Designing a minibinder against an Asp23/Gls24 family protein

A methionine projects from a helix beside an exposed strand edge on the target, an Asp23/Gls24 family envelope stress response protein from Eubacteriales. All structures and binding effects described here are predicted by computation, and none was measured.

Target sequence: MDVRNSIDGSLQISNEVVAKIAKLAALEIDGVADVSSGSMQSVRGLLSKASLQKPVTVDLSDGVAVVQVHVIAKYGSKIMPVCAKVQENVKQTIQNMTGITVSRVDVIVAGLEEPAADQHK

Starting binder, 89 residues: MKKELKELLSELIKRMLEDLDESDNSVIIQFKSPDAKEIYEELKEEFKNYPYIGFNYFPEEDTLYVIVNKNKEEKKEAIKGLPPYKEEN

A model of the two together, with the target as the first chain:
Amino acid sequence: MDVRNSIDGSLQISNEVVAKIAKLAALEIDGVADVSSGSMQSVRGLLSKASLQKPVTVDLSDGVAVVQVHVIAKYGSKIMPVCAKVQENVKQTIQNMTGITVSRVDVIVAGLEEPAADQHK
Amino acid sequence: MKKELKELLSELIKRMLEDLDESDNSVIIQFKSPDAKEIYEELKEEFKNYPYIGFNYFPEEDTLYVIVNKNKEEKKEAIKGLPPYKEEN
């Protein structure tokens, strides 16, 4: 057990744990190709050297989280419906697994995945 | 070339506005381009009368964020979480 994780007492829910839950929940949604800080693929396709942006960020205060998730959306997806599903699933999964209240989930579309060549389906 | 990129982003924003009620929280487009400054200025003018759209332009990274949220207060809070962070607020 890490000493840092025990500093606040009995329950140590770190931003990194919440961020990992958010990433996995976002990846469950049809229309999400990846959780990544990439750029819009068809425009330039290259994220700048600003790799300092984590694909998931969490602001946790007084048991309430604000979560920001960067996604690469699948080409041709309807952005708002896909993002709404991401927001709902991320919020519910975090609350169910940790008991932390999630007040807001903001989704950043950082890129579009190019269509895979000649895939069935 | 920069007209094609601006038109692409404008069409994406318009489609997001058509589906605005699908999301209760901010949805943000991150757009990185050497032309981001000019595109930002053009989009800001094009969408100036749309209260659900915000813009945050980060010139040091040639990055434009387009924020869509029907809730004005949540839109402002989402902007605070984007680079560059504004500490004096």

The binder's first helix lies against that methionine, M80, while its first strand pairs with the target's V107 and V109. Each trial makes substitutions in the binder and is compared with the parent sequence, the best design up to that point.

What does D19L+K32R+P83S do? The binder's D19 rests on the target's M80 and P81, K32 grazes the target's S39, and P83 has no stable contact. The variant is far less likely to bind, by the model, and has no reliable placement. Losing the helix contact at D19 may contribute, but the substitutions cannot be separated.

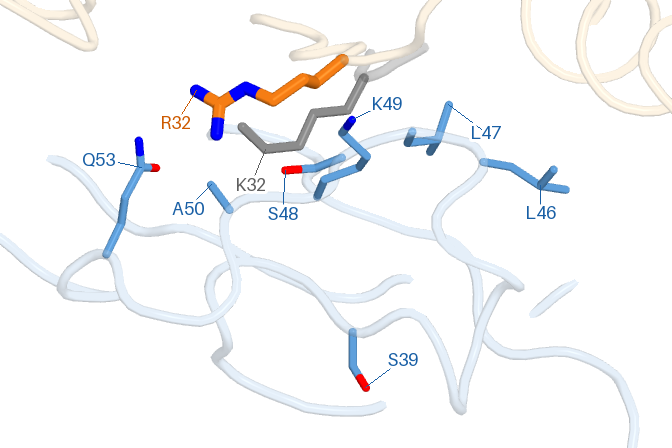
K32R near the target's S39 and L46 to A50, with the old side chain gray, the new one orange and target residues blue. Here and below, any dashes link polar atoms that lie close in one sampled model; the text follows the consensus of the predictions, so the two can differ.

How does N25D+I28L+A78Y fare? Binder loop residue N25 touches the target's R104 and hydrogen-bonds to its V105 backbone. I28 pairs with target V107 and V109 and leans on I108, while A78 skims target R104 and D106. The combination is computed to be highly unfavorable. No dependable complex emerges, perhaps because leucine favors strands less than isoleucine or because tyrosine crowds the interface.

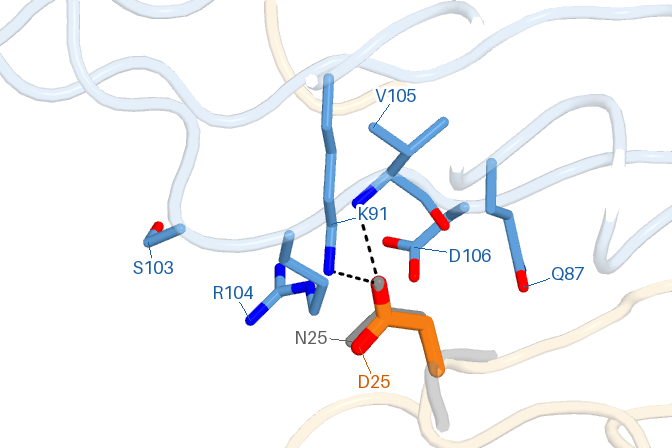
N25D beside the target's Q87, K91, R104 and V105.

What about L20P+N25S+E77D? Besides changing N25, this alters the binder's L20 and E77, which brush the target's M80 and R104 respectively. The modelled interface deteriorates sharply, leaving the binder's position uncertain. Proline lacks a backbone amide hydrogen and could disrupt the first helix.

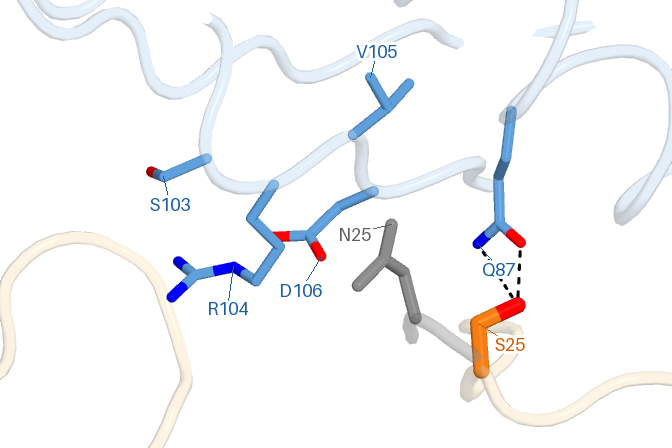
N25S with the target's Q87, R104 and V105.

Would L20I+S26D help? The binder's L20 is only lightly engaged, but S26 lies against target D106 and forms backbone hydrogen bonds with Q87, D106 and V107. This variant is less likely to bind, by the model. The binder shifts, gaining contacts with target I79, L112 and Q87, but D26 keeps only its bond to Q87. Repulsion from the target's D106 is a plausible cause.

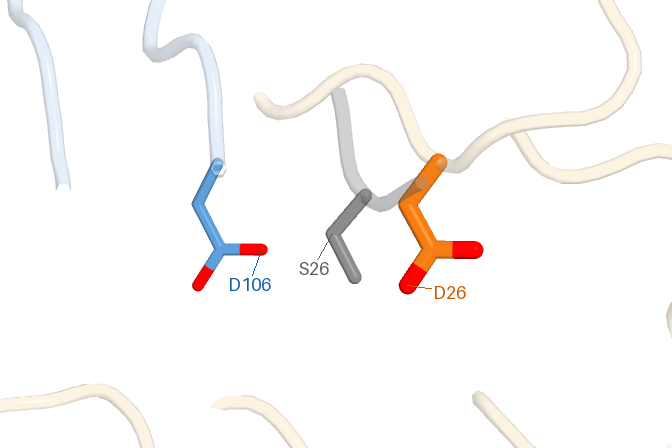
S26D next to the target's D106.

What follows from E22D+S23D+V27A? The binder's E22 meets target M80 and P81, S23 hydrogen-bonds to target Q87, and V27 sits against target M80 and C83. The change is computed to be very unfavorable. The binder moves, neither aspartate holds a contact, and S26 loses its bond to target Q87. A27 keeps the same neighbors but probably fills the hydrophobic space less well.

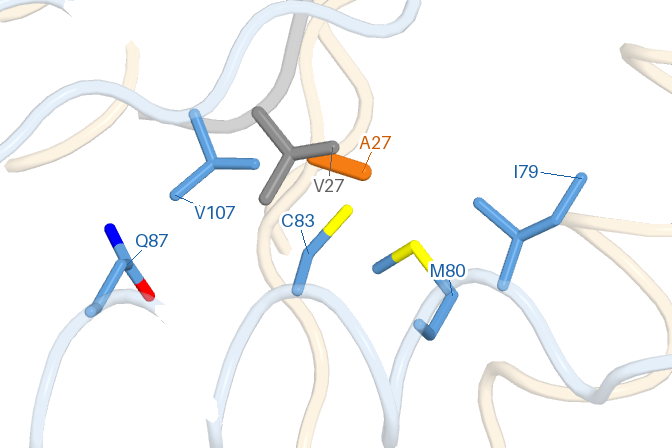
V27A among the target's I79, M80, C83 and V107.

How does the binder respond to L12V+N25E+V68M? Its L12 and V68 lie at the fringe of the target's I79 and M80 respectively, and N25 bonds to target V105. Binding becomes much less likely, by the model. With no trustworthy complex to inspect, the cause is unclear, though resizing two hydrophobic side chains might disturb the binder's fold.

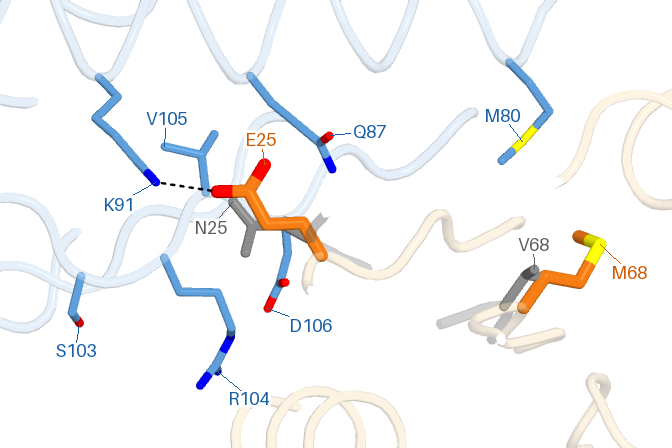
N25E and V68M with the target's M80, K91, R104 and V105.

Do the conservative substitutions E22D+L82I matter? The binder's E22 reaches target M80 and P81, and L82 grazes target Q68 and I108. The modelled interface deteriorates. D22 has no stable partner and I82 slips away from I108, although N25 gains a contact with target Q87. Aspartate may be too short to span the gap from the helix.

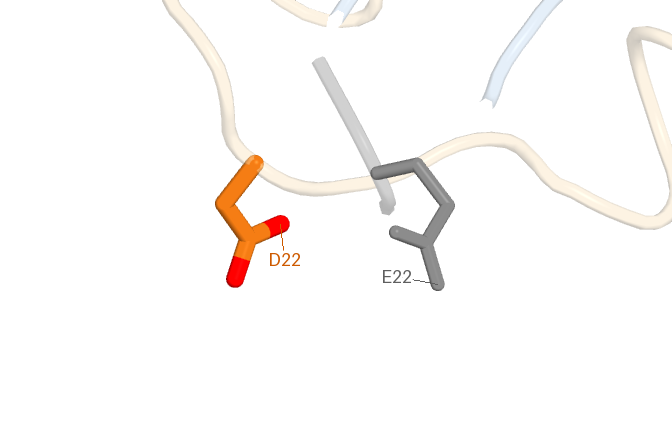
E22D, with the old binder laid onto the new pose and no target residue near enough to draw.

What is the effect of K32Q+I53L? The binder's K32 just reaches target S39, and I53, on the second strand, has no lasting target contact. The modelled interface scores about the same, so the parent sequence stays. Both positions remain peripheral, and new contacts from binder Q30 to target H70 and binder F31 to target M40 bring no evident benefit.

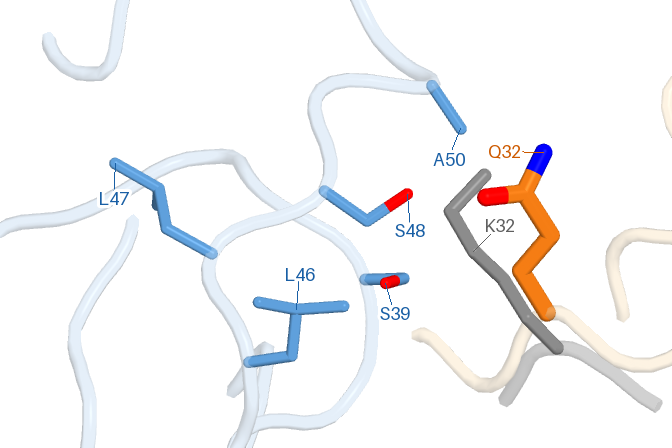
K32Q near the target's S39, L46 and L47.

Where does I29L+F31Q lead? On the binder's pairing strand, I29 rests against target V109, while F31 has no consistent partner. The pair is computed to be favorable and is carried forward in the parent sequence. L29 still meets V109 and Q31 stays unengaged, so the contacts do not explain the gain.

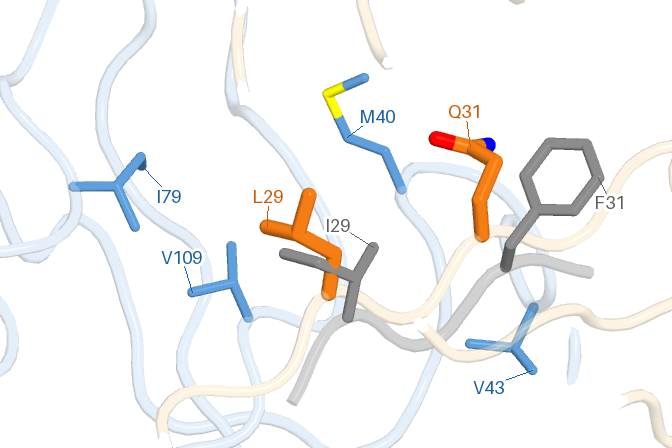
I29L and F31Q with the target's M40, V43, I79 and V109.

What happens with N25L+S26K? These binder loop residues lead into the strand, hydrogen-bonding to target V105, Q87, D106 and V107. The variant is far less likely to bind, by the model, and cannot be placed with confidence. Lysine might seem a match for target D106, but the loop may need a small residue at 26 or a polar one at 25.

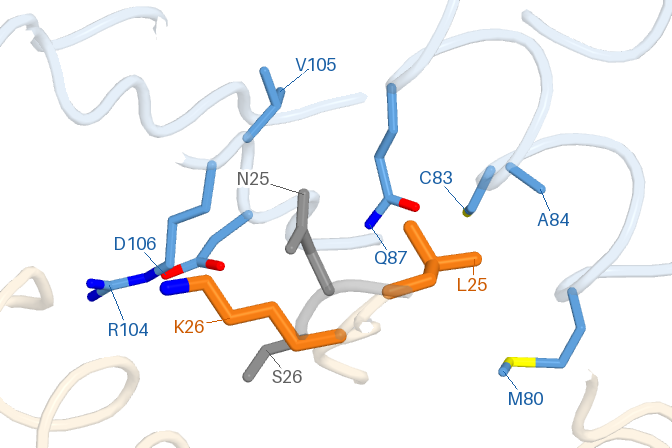
N25L and S26K, laid onto the earlier design's pose, near the target's Q87, R104, V105 and D106.

What comes of L29E+V68A? The binder's L29 contacts target V109, and V68 lies just within reach of target M80. The modelled interface deteriorates severely, with no convincing arrangement left. Burying a charge in hydrophobic surroundings is probably costly, and alanine may leave a cavity.

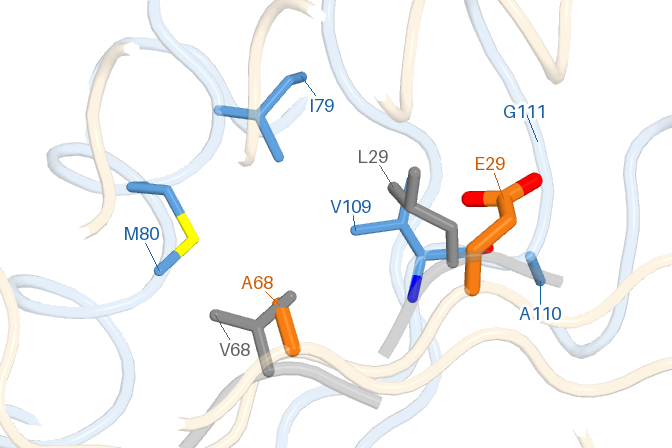
L29E and V68A with the target's I79, M80 and V109.

How does S23V+N25D+Q30E compare? In the parent sequence, S23 touches target A84 and bonds to Q87, N25 holds target R104 and V105, and Q30 pairs with target V109 while touching I108 and A110. This design is more likely to bind, by the model, and becomes the parent sequence.

V23 gives up the hydrogen bond but covers target M80 and A84. D25 keeps its contacts and adds a salt bridge to target K91 and a backbone hydrogen bond with Q87, while E30 behaves like Q30. Binder E22 loses target P81, and S26 its bond to D106. The added hydrophobic cover and charge pairing could both help, though neither is isolated. N25D's earlier poor showing may therefore have come from its companions.

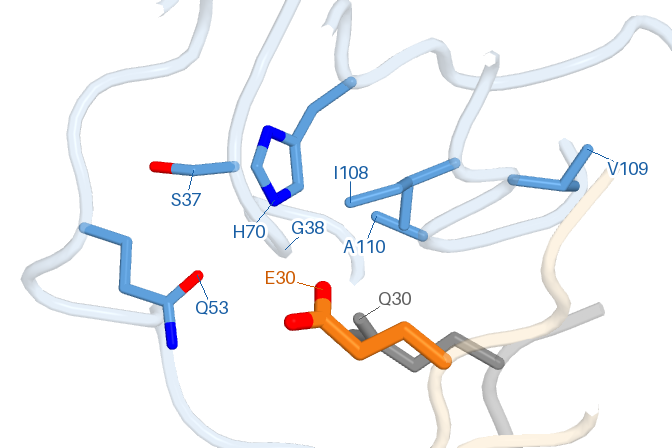
Q30E with the target's H70, I108, V109 and A110.

What would L12Y+I28P+E30K change? The binder's L12 now skims target L112, while I28 and E30 pair with the target's strand at V107 and V109. The set is computed to be strongly unfavorable and yields no reliable complex. Proline cannot donate the backbone hydrogen bond that pairing needs, making it the leading suspect.

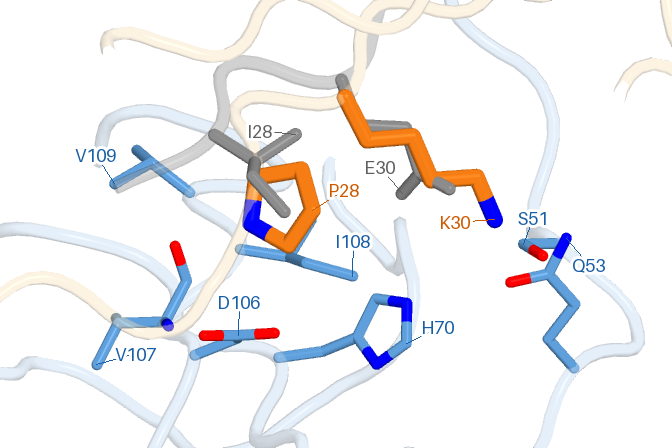
E30K and I28P, laid onto the earlier design's pose, along the target's D106 to V109.

How do the bulkier residues of E22L+E30Y+A78I fit? The binder's E22 touches target M80, E30 lies on target I108 and A110, and A78 is close to target R104 and D106. The modelled interface deteriorates. L22 moves to target P81, Y30 trades I108 for S39, and I78 presses on R104 and D106. Binder S26 regains its D106 bond, but D25, E74 and G81 lose contacts with target Q87, R104 and Q68 respectively. Extra bulk may push the third helix away.

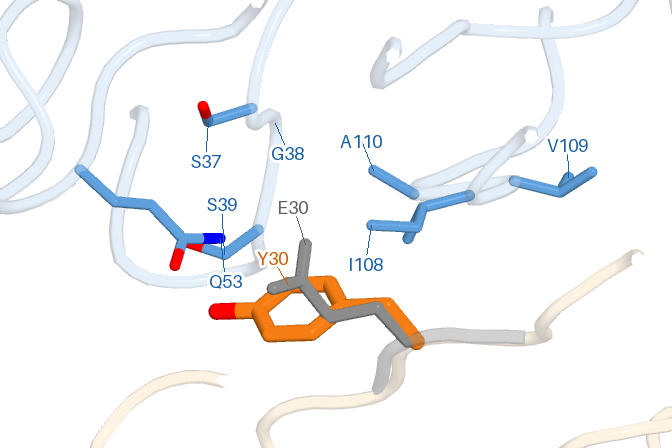
E30Y with the target's S39, I108 and A110.

What does V27I+I28H+K32R bring? The binder's V27 nestles against target M80 and C83, I28 lies on target I108, and K32 is unengaged. By the model, binding is much less likely, and the placement is unresolved. The strand may fit too closely to accept a larger residue at 27 or a polar ring at 28.

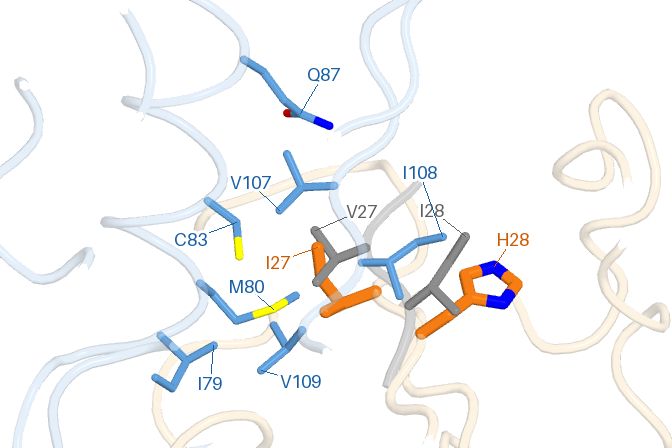
V27I and I28H with the target's M80, C83, V107 and I108.

And D19N+L82Y? The binder's D19 sits on target M80 and P81, and L82 brushes target Q68 and I108. The pair is computed to be unfavorable. N19 keeps its contacts, and Y82 touches I108 and hydrogen-bonds to Q68 and D106. Binder I28 also reaches D106, but S26, E74 and G81 lose contacts with target D106, R104 and Q68 respectively. The tyrosine's new bonds may come at the expense of existing ones.

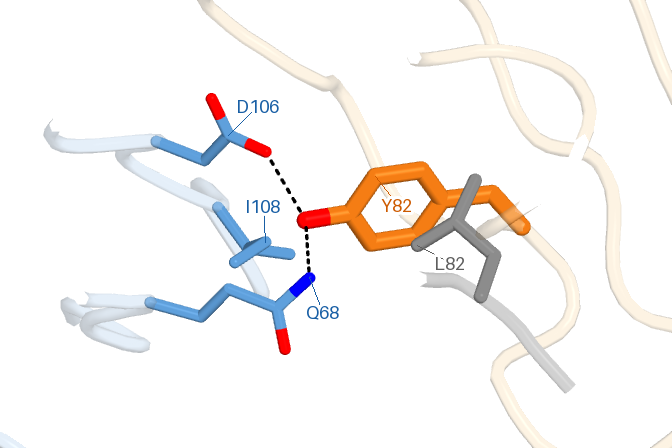
L82Y with the target's Q68, D106 and I108.

What results from M16L+V27Y+E77W? The binder's M16 covers target I79 and M80, V27 adjoins target M80 and C83, and E77 grazes target R104. The modelled interface deteriorates greatly, and no credible pose remains. Tyrosine is probably too large for the space valine occupies, though the other substitutions may share responsibility.

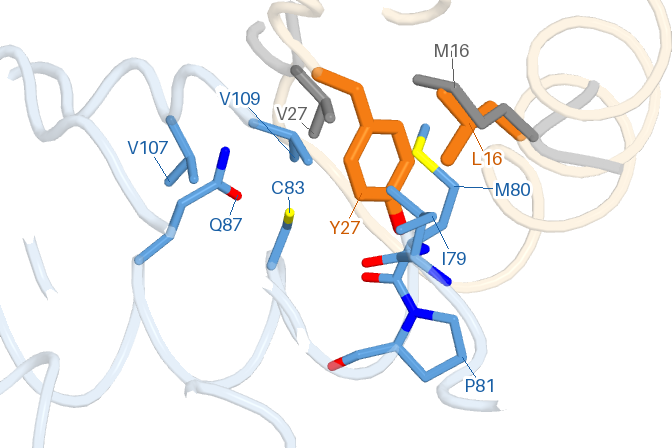
V27Y and M16L, laid onto the earlier design's pose, with the target's I79, M80 and C83.

What if the backbone's flexibility changes through D24P+A78G? The binder's D24 makes a backbone hydrogen bond with target Q87, and A78 lightly meets target R104 and D106. The variant is far less likely to bind, by the model. P24 loses the bond, G78 has no stable contact, and binder E30 leaves target A110. Proline may distort the loop, and glycine may loosen the helix.

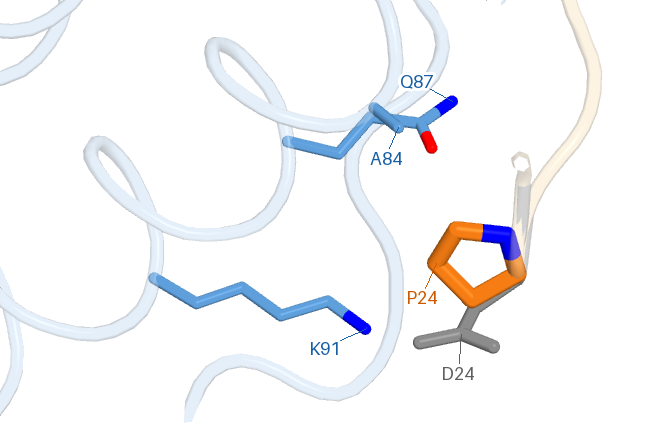
D24P near the target's A84, Q87 and K91.

How does E22F+D25E turn out? The binder's E22 touches target M80, and D25 links target Q87, K91, R104 and V105. The change is computed to be unfavorable. F22 covers target M80 and P81, and E25 keeps the salt bridge and V105 hydrogen bond but loses Q87. Binder S26, E30 and E74 lose packing against target D106, A110 and R104 respectively. The longer acid may displace the loop.

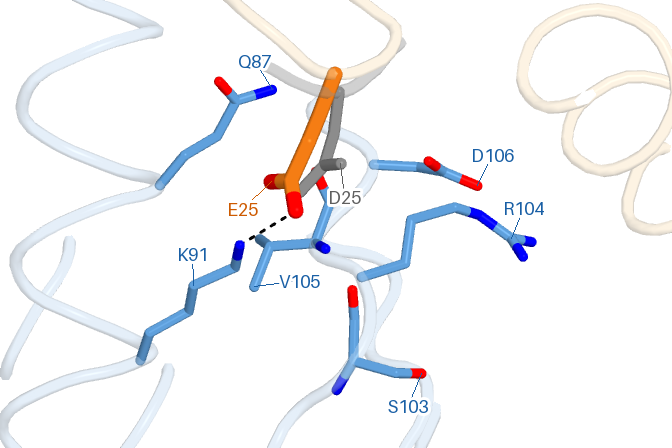
D25E with the target's Q87, K91, R104 and V105.

The best design overall carries S23V+N25D+I29L+Q30E+F31Q. It has a confidently predicted interface and is far more likely to bind than the starting design, by the model.

Final sequence: MKKELKELLSELIKRMLEDLDEVDDSVILEQKSPDAKEIYEELKEEFKNYPYIGFNYFPEEDTLYVIVNKNKEEKKEAIKGLPPYKEEN

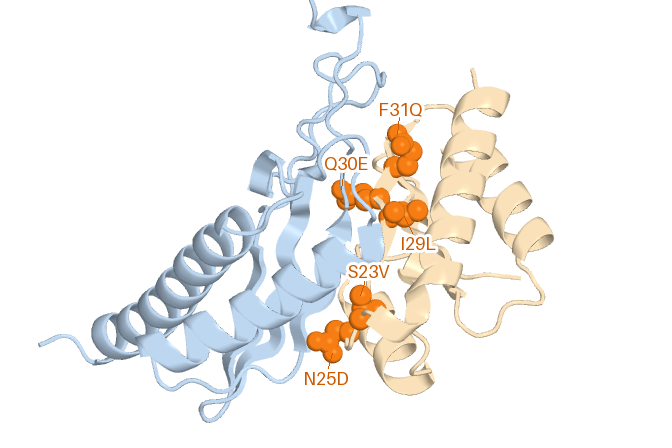
The final complex, with the target pale blue, the binder pale orange and side chains that differ from the start as orange spheres.

For this target, the predictions favor a binder whose residues 26 to 30 pair with the strand at V107 and V109, with a small serine at 26 and hydrophobic V27, I28 and L29. Binder M16, D19, E22 and V23 surround the target's M80, with glutamate preferred at 22. In the loop, a short acid at 25 reaches target K91, while backbone bonds from 24 to 26 hold target Q87. Binder E74 and G81 support the interface at target R104 and Q68.

Since substitutions came in groups, individual preferences remain inferences. The predictions argue against proline in the contacting helix, loop or strand, charge at 26 or 29, resizing V27, and bulky residues at 78 or 82, whose new contacts came with losses elsewhere.